Side-chain substitutions in a minibinder against HisF

The target is bacterial HisF, a subunit of imidazole glycerol phosphate synthase, an enzyme of histidine biosynthesis. The site combines a strand available for backbone pairing, the loop leading into it, a neighbouring strand and one face of a helix.

Target sequence: MLRPRIIPCLLLHDGGLVKTRRFGEPRYVGDPINAVKIFNEKQVDELCFLDIDATSKGQEPDFDLLRKIAVESRMPLCYGGGIRTAEQAERIIKLGVEKISVSAAALERPELISEIAAAIGRQSVSVVLDVKANRFPFKGYTVLTHNGTRKTGADPVAFAAQAQALGAGEIVINSIDRDGMMEGYDIDLARAVRAATDIPMTVVGGAGKVEDMQALLDAIGTAGAAAGSLFVFKGKYRAVLINYSRPQANG

Starting binder, 65 residues: SIVEQLKEYGAVPDIPDDELEELLDKMKNYDYLLLFKDDKVYVIIFKKDGKYYVRFPDGTEVELN

A model of the two together, with the target as the first chain:
């Protein structure tokens, strides 16, 4: 029986981990290797790293850092940031990373999804859509790239369906509006994407308590519920609490 | 107290005692509290088997009462 995946989502910036609010205001929260060691002890379902610099600055993945993370991790890893070719994806998988995520490069050239899937298998290909709600009174959503700075004009529901048809094994939706706000997930967006696809799905952005994860799972069924601030908590003082909890014991 | 022992080791962060105690009280087994000084992690408090430990930069771990 497949279970919900509860996924710490960790952002890489200048080789360190940061937290953001609405994709801005990065605040340092620790070293990625230390975070991996800590999460190793918590029986985490999956650990996701997103390099917010690599995409926005047109840089390749930091393969040396990824190798160190992969060697240390005893959890399934997902990595996104700076992947523009199937060869790069293969290099990351060979390091011991289970799954890769593409965003900007896939939106620029959707055929990249199929090329990567042919090289590493569809189960290892995730497409991340960073999504912002259109301003009232306009309906709908717009996909952005480059750490939320570039509009693509793409509809996330339509592109999720296209990504599936091109060979993606998972869709990740990441709400820019809810990032770091700890006010709950965008359930309406999650439902819309769920209805348009039948591959695994993960939702990021907005979780502030375990009940928010349960609400997402109640709305869309078995999925990945990812969180940053919930599991790597930083208030106004110079202390960071790293924790991990599931919405249901043995559920 | 845990906060008093941290002070004896010189491991007091720039955080009020009551806020630090609140964070410590929230910790479950295998939770970690990273304490920063000069924008670097300088000690890590963690919980195992209901007991608190502090890890120093040199890797030394000491059980707290």
């Amino acid at each position: 029986m497949l279970r919900p995946r509860i996924i710490p989502c960790l952002l890489l910036h200048d080789g360190g981990l940061v937290k953001t609010r609405r994709f801005g205001e990065p605040r340092y929260v620790g070293d990625p290797i230390n975070a991996v060691k800590i999460f190793n002890e918590k029986q985490v379902d999956e650990l996701c790293f997103l390099d917010i610099d690599a995409t926005s600055k047109g840089q390749e993945p930091d393969f040396d850092l990824l190798r160190k993370i992969a060697v240390e991790s005893r959890m399934p890893l997902c990595y996104g940031g700076g992947i523009r070719t199937a060869e790069q994806a293969e290099r990351i998988i060979k390091l011991g990373v289970e799954k890769i995520s593409v965003s900007a490069a896939a939106l620029e050239r959707p055929e990249l999804i199929s090329e990567i899937a042919a090289a590493i298998g569809r189960q290892s290909v995730s497409v991340v859509l960073d999504v912002k709600a259109n301003r009232f009174p306009f309906k709908g959503y717009t996909v952005l790239t480059h750490n939320g700075t570039r509009k693509t004009g793409a509809d996330p529901v339509a592109f999720a369906a296209q990504a599936q048809a091109l060979g993606a094994g998972e869709i990740v939706i990441n709400s820019i509006d809810r990032d770091g706000m700890m006010e709950g997930y965008d359930i309406d967006l999650a439902r819309a994407v769920r209805a348009a696809t039948d591959i695994p799905m993960t939702v990021v952005g907005g979780a502030g308590k375990v009940e928010d994860m349960q609400a997402l799972l109640d709305a869309i069924g078995t999925a990945g519920a990812a969180a940053g601030s919930l599991f790597v908590f930083k208030g106004k003082y110079r202390a960071v609490l790293i924790n991990y909890s599931r919405p249901q014991a043995n559920g | 107290s845990i906060v008093e022992q941290l002070k004896e080791y010189g491991a007091v962060p720039d955080i009020p005692d009551d806020e630090l105690e609140e964070l410590l009280d929230k910790m479950k087994n295998y939770d970690y509290l990273l304490l920063f000084k000069d924008d670097k992690v300088y000690v890590i408090i963690f919980k195992k088997d209901g007991k608190y430990y502090v890890r120093f930069p040199d890797g030394t771990e000491v059980e707290l009462n």

In the starting design, the binder's first strand lies alongside the target chain, with binder Y32, L34 and F36 making backbone hydrogen bonds to target I242, V240 and R238, respectively. Salt bridges flank this stretch, joining binder D31 to target K42 and binder D39 to target R238. Binder loop residues I15, P16 and E19 gather around target Y237.

Every structure and binding effect described here is a computational prediction, not a measurement. Each candidate is made from the running best, initially the starting design, and compared with it.

1. Q: Is the binder substitution Y30->H harmful or helpful? A: Harmful, according to the prediction. Position 30 sits in the loop just before the first strand, and both tyrosine and histidine make a backbone hydrogen bond to target K42. That unchanged contact does not explain the decline. The starting design remains the running best.

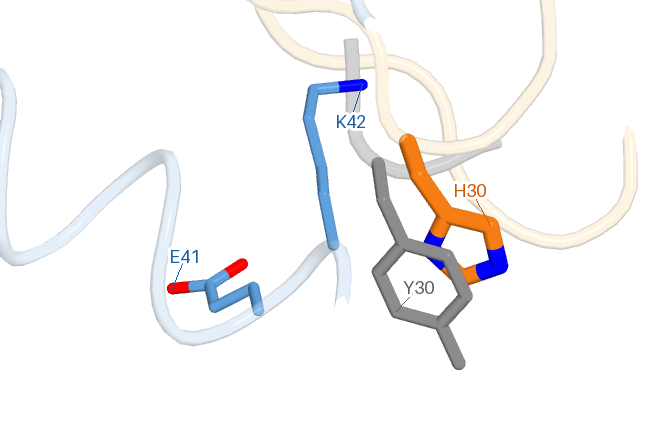
Y30->H is shown near target E41 and K42, with the old side chain gray, the new one orange and target residues blue. Each close-up shows one of several predicted models, with close polar atoms joined by dashes; the text follows the consensus of the predictions, so the two can differ.

2. Q: Does the L23->E candidate retain, exceed or fall short of the binding of the running best? A: It falls far short in the prediction and is discarded. Binder L23, in the second helix, only grazes target F233 and A239. With glutamate there, the binder cannot be placed reliably on the target. A plausible inference is that a charge is poorly tolerated beside this nonpolar patch.

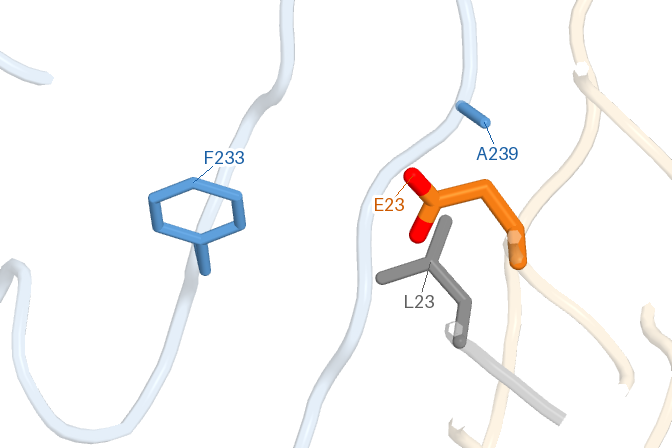
L23->E is shown with target F233 and A239.

3. Q: What is the consequence of I15->Y together with Y30->H for target engagement? A: Weaker engagement is predicted, and the pair is dropped. Beforehand, binder I15 rests against target Y237 and binder Y30 makes its backbone bond to target K42. The candidate has no dependable bound arrangement to compare. Since Y30->H is unfavorable alone, this result says little about I15->Y.

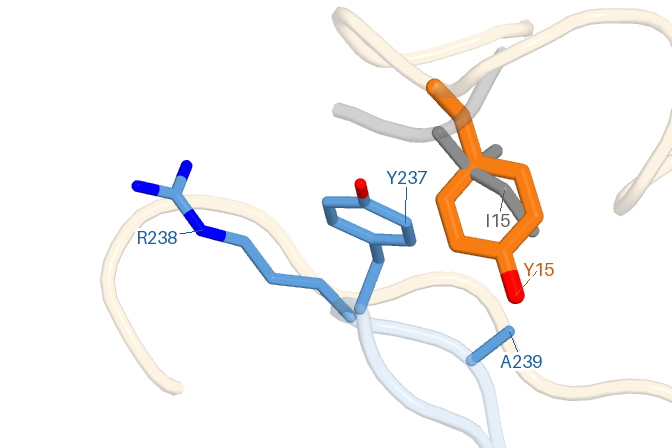
I15->Y is shown with target Y237, R238 and A239.

4. Q: Is the candidate with K26->E and Y30->H worse at binding than the running best? A: Yes, it is predicted to be much worse, and neither substitution is kept. Binder K26, in the second helix, has no stable target contact in the starting design, and the candidate's placement is uncertain. The decline is larger than with Y30->H alone, which suggests that reversing the charge at position 26 adds a cost, though no contact shows why.

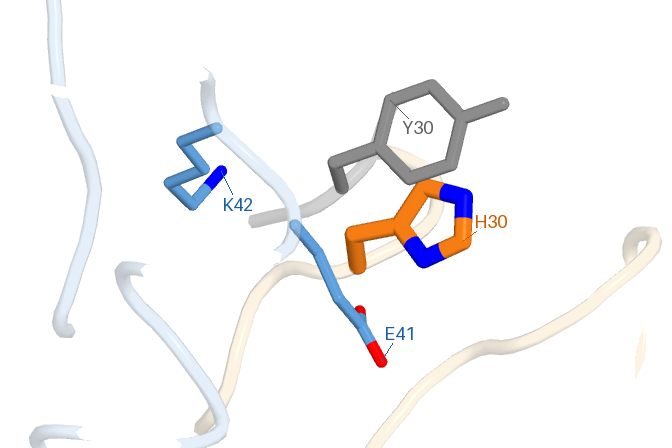
Y30->H is shown with target E41 and K42.

5. Q: What does Y32->F do to binding? A: It impairs predicted binding, so tyrosine stays. On the first strand, binder Y32 lies against target I38 and E41 and hydrogen-bonds to E41. Phenylalanine keeps that packing and the backbone bond to target I242, but it has no hydroxyl and loses the bond to E41. New packing of binder F32 on target K42 and binder F36 on target G30 apparently does not compensate.

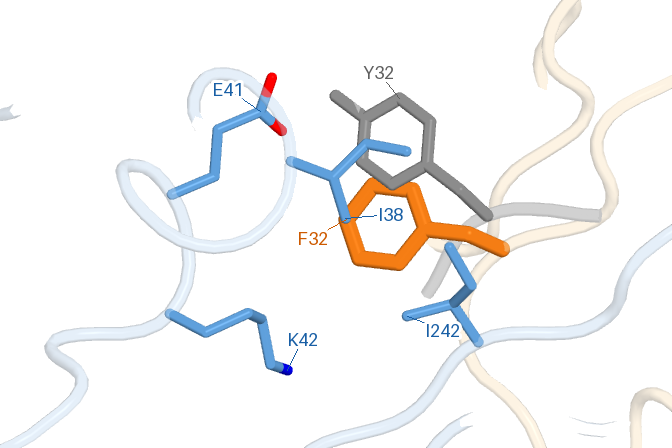
Y32->F is shown with target I38, E41, K42 and I242.

6. Q: Is L34->M harmful or helpful? A: Neither, apparently: computed binding is about the same. Both residues pair with the backbone of target V240 and lean on target I242. The longer, flexible methionine also packs against target I38 and V240, while binder F36 picks up target G30. This strand position seems to accept either hydrophobic side chain, with no evident benefit from the extra contacts. The running best keeps leucine.

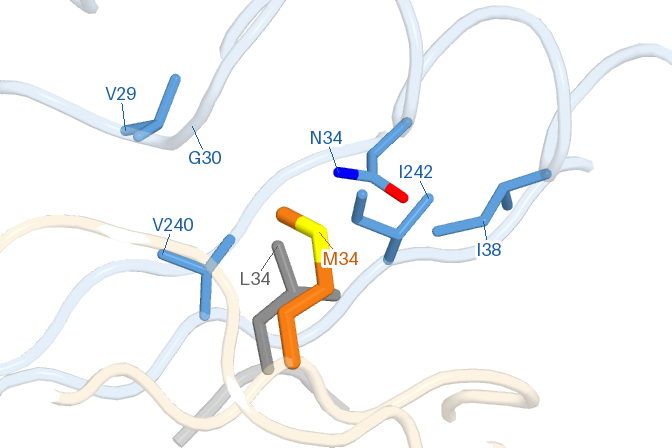
L34->M is shown with target residues including I38, V240 and I242.

7. Q: Does the candidate with D31->N and F36->A retain, exceed or fall short of the binding of the running best? A: Its predicted binding falls far short, and it is set aside. Binder D31 forms a salt bridge with target K42 and touches N243, while binder F36 covers target Y28, R238 and V240. No trustworthy complex emerges for the candidate. Losing the charge at one end of the strand, the bulk at the other, or both could be responsible.

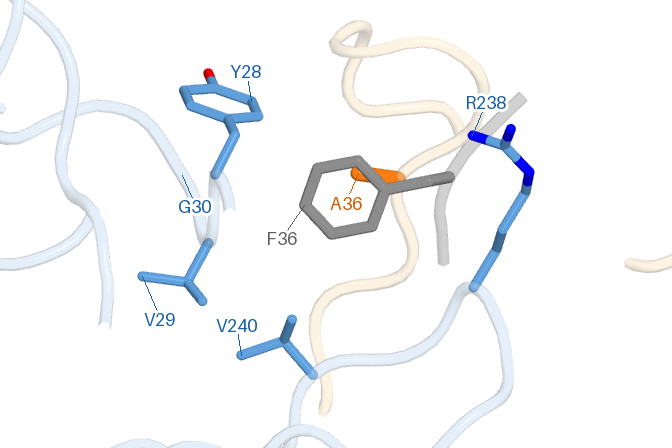
F36->A is shown near target Y28, R238 and V240, with the candidate laid onto the earlier design's pose.

8. Q: What follows from K48->P for target engagement? A: Much weaker engagement is expected, so lysine stays. Binder K48 lies in the second strand without any lasting target contact, yet proline leaves the bound position unresolved. Proline lacks a backbone amide hydrogen and restricts backbone geometry, so it may disrupt the binder's own sheet.

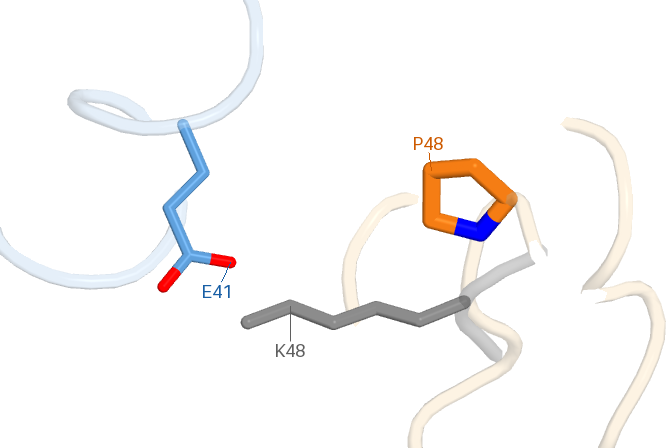
K48->P is shown with target E41, with the candidate laid onto the earlier design's pose.

9. Q: Is the F36->I candidate worse at binding than the running best? A: No, it is predicted to be better, and it becomes the running best. Isoleucine keeps the packing against target Y28 and R238 and the backbone bond to R238, although here it gives up target V240. Binder L23 and L33 both settle against target A239, while binder D39 loses its salt bridge to target R238. Beta-branched residues suit strands, and the smaller side chain may let the binder seat itself more comfortably.

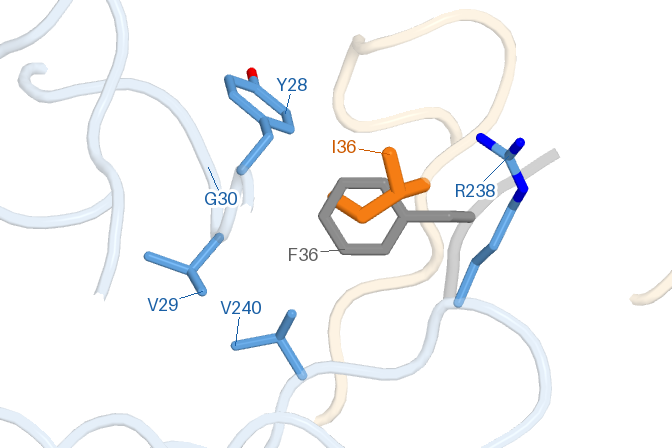
F36->I is shown with target Y28, V29, G30, R238 and V240.

10. Q: What does L23->E do to binding now that I36 is in place? A: It severely impairs modelled binding and is rejected. Leucine now packs against target A239, whereas glutamate finds no steady partner. Binder K26, N29 and Y30 lose contacts with target L241, N243 and F233, respectively, despite gains elsewhere such as a hydrogen bond from binder E19 to target Y237. Two large declines suggest that position 23 needs a nonpolar side chain.

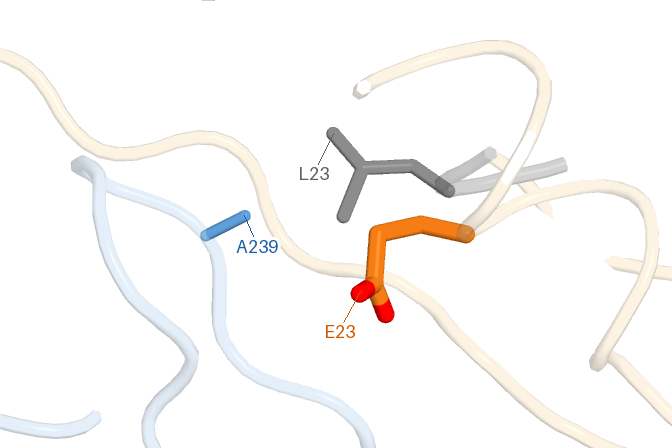
L23->E is shown with target A239.

11. Q: Is I15->Y, made alone, harmful or helpful? A: Helpful, by the prediction, and it joins F36->I in the running best. Isoleucine at this loop position touches target Y237. Tyrosine instead lies against target R238 and hydrogen-bonds to its backbone. Binder D14 gains a backbone bond to R238 too, and binder E22 gains packing and a hydrogen bond with target Y237. These additions appear to outweigh the lost packing of binder P16 on target Y237 and of binder L33 and L35 on target A239. Candidate 3 differs at both positions 30 and 36, and either difference could have hidden the benefit.

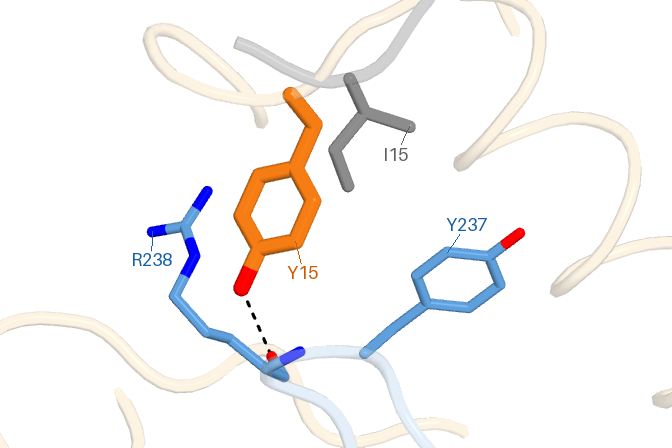
I15->Y is shown with target Y237 and R238.

12. Q: Does the candidate with L34->S and K40->V retain, exceed or fall short of the binding of the running best? A: It is computed to fall far short, and both substitutions are dropped. Serine preserves the backbone bond to target V240 but loses leucine's packing on target I242. Position 40, on the second strand, only brushes target Y28 with either residue, though binder V41 loses its backbone bond to Y28. The loss of hydrophobic bulk at position 34 is a plausible cause, but the two substitutions are not tested separately.

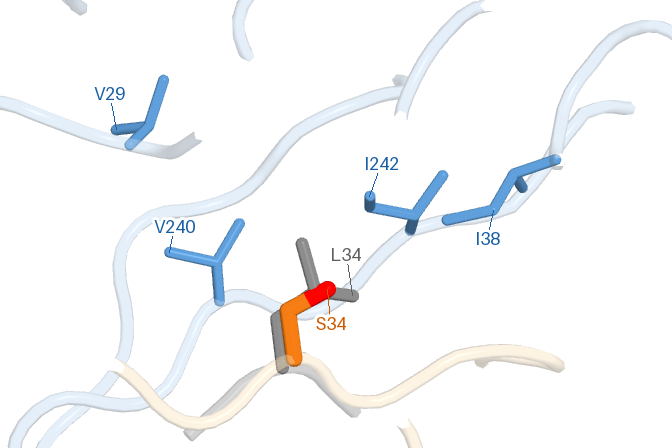
L34->S is shown with target V29, I38, V240 and I242.

13. Q: What is the consequence of Y30->I for target engagement? A: Probably weaker engagement, as modelled, so tyrosine stays. By now, binder Y30 nestles against target F233, L241, I242 and N243, and isoleucine keeps all but I242. Binder K26 leaves target L241, binder D14 loses its bond to target R238, and binder Y15 shifts its hydrogen bond to target Y237. Binder E22 gains a salt bridge with target K236. Taken with the histidine result, this suggests that the large tyrosine ring suits the position better than smaller side chains.

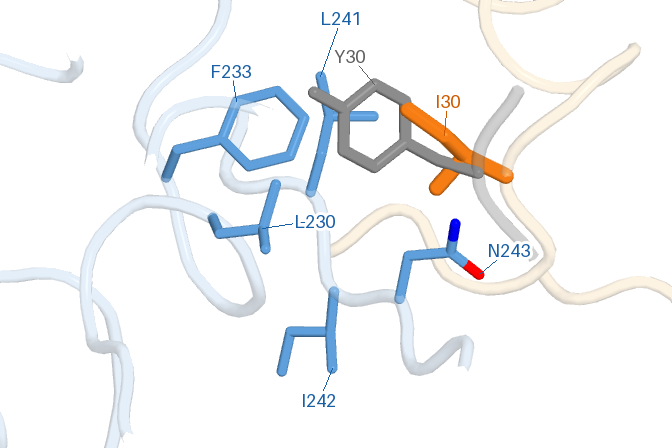
Y30->I is shown with target L230, F233, L241, I242 and N243.

14. Q: Is the M27->R candidate worse at binding than the running best? A: Yes, far worse in the prediction, and it is not kept. Binder M27, in the second helix, makes only glancing contact with target L241. Arginine makes no steady contact, while binder V41 gains packing on target G30. These small changes do not explain so large a decline. Possibly the charge disturbs packing within the binder.

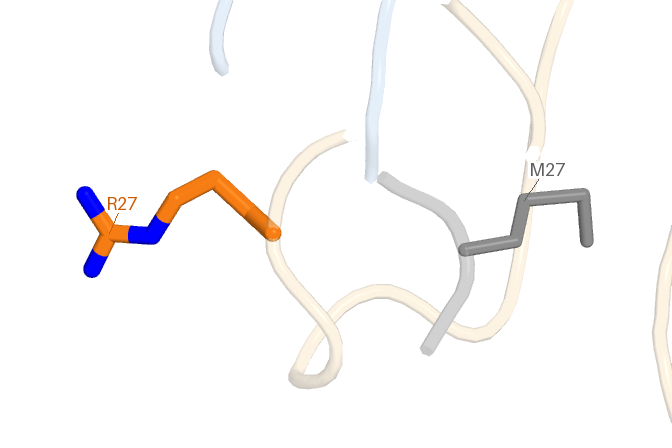
M27->R is shown with the old binder laid onto the new pose and no target residue close enough to draw.

15. Q: What does K26->W do to binding? A: It greatly impairs predicted binding, and lysine is retained. In the running best, this helix residue lies against target L241. With tryptophan, no reliable docking is found. A rigid, bulky ring may not fit where a slender chain does, and candidate 4 is also consistent with a preference for lysine.

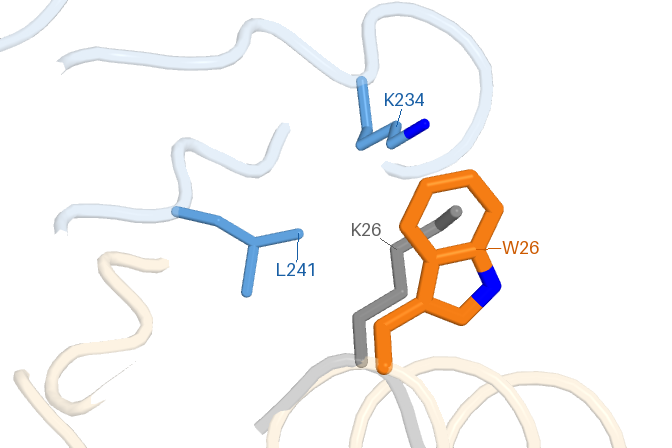
K26->W is shown with target K234 and L241.

16. Q: Is E19->D together with K40->F harmful or helpful? A: Helpful, the prediction indicates, and both enter the running best. Binder E19 touches target Y237, but the shorter aspartate has no steady contact. Phenylalanine at position 40, like lysine, only skims target Y28. The new contacts come from binder D18, which packs against target Y237 and R238 and hydrogen-bonds to the R238 backbone, as binder D14, Y15 and I36 lose their hydrogen bonds to that residue. The loop seems to rearrange, but this candidate alone cannot assign credit to either substitution.

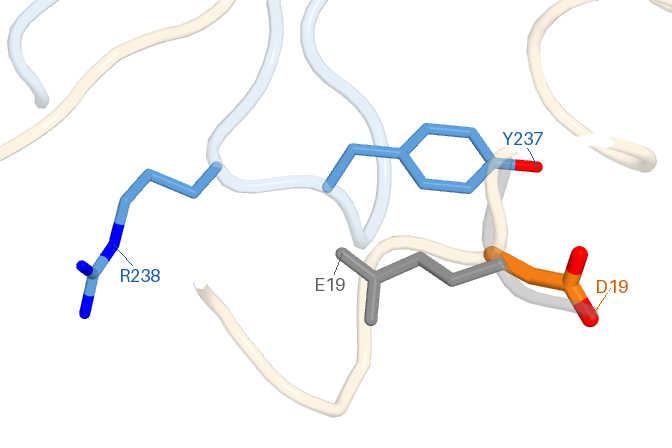
E19->D is shown with target Y237 and R238.

17. Q: Does the F40->K candidate retain, exceed or fall short of the binding of the running best? A: It retains about the same predicted binding, and F40 stays. Either side chain has only marginal contact with target Y28. Binder D18 and L34 gain packing on target A239 and V240, respectively, while binder I36 loses target V29 and V240 and binder D39 loses a backbone bond to target Y28. Because undoing K40->F changes so little, E19->D probably accounts for the previous gain.

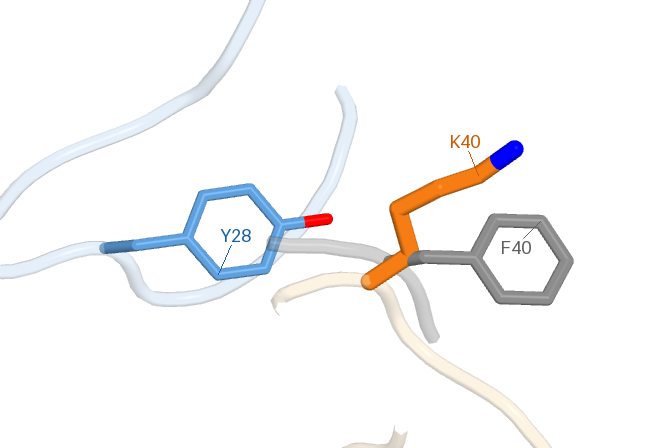
F40->K is shown with target Y28.

18. Q: What follows from D18->E for target engagement? A: Far weaker engagement is predicted, so aspartate stays. From its loop, binder D18 packs against target Y237 and R238 and hydrogen-bonds to the backbone of target R238 and A239. The glutamate candidate cannot be positioned with confidence. Since the charge is unchanged, the extra methylene group probably spoils a close fit to the target backbone.

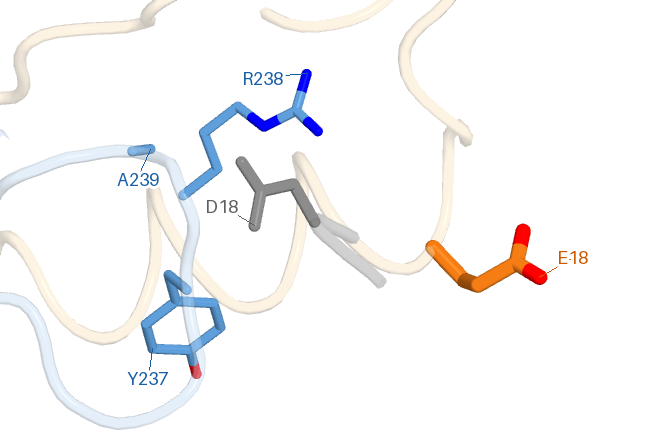
D18->E is shown near target Y237, R238 and A239, with the candidate laid onto the earlier design's pose.

The overall best is candidate 16, which carries I15->Y, E19->D, F36->I and K40->F. It is predicted to bind far better than the starting design, and its interface is modelled with confidence.

Final binder sequence: SIVEQLKEYGAVPDYPDDDLEELLDKMKNYDYLLLIKDDFVYVIIFKKDGKYYVRFPDGTEVELN

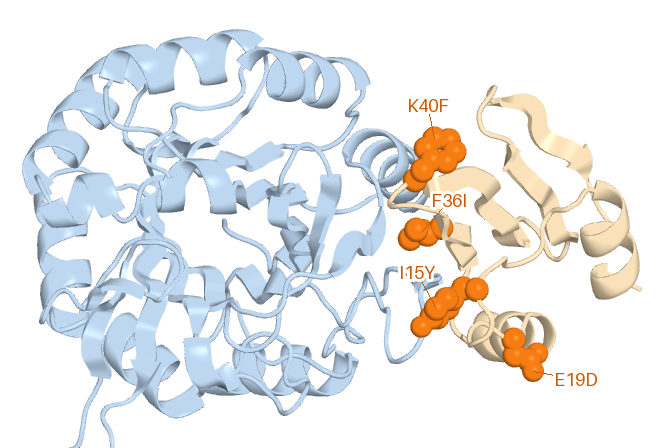
The whole final complex is shown with the target pale blue, the binder pale orange and the side chains that differ from the start as orange spheres.

For this target, the predictions favor a binder strand that pairs with the backbone of target V240 and I242. Along it, they favor tyrosine over phenylalanine at binder position 32, leucine or methionine at 34, and isoleucine over phenylalanine at 36. Binder D31 supplies an acidic partner for target K42, though its contribution is not isolated.

Facing the target loop from K236 to A239, they favor tyrosine at binder position 15 and short aspartates at 18 and probably 19, with binder E22 reaching target K236 and Y237. The nonpolar surface of target F233, A239 and L241 is best served by binder L23, K26 and Y30. Binder position 40 accepts lysine or phenylalanine.

The predictions argue against glutamate at binder position 18 or 23, tryptophan and probably glutamate at 26, and histidine or isoleucine at 30. Both candidates that strip bulk from 34 or 36 also fare badly, each alongside a second substitution. Arginine at 27 and proline at 48 are disfavored too, so having little target contact does not make a position free to change.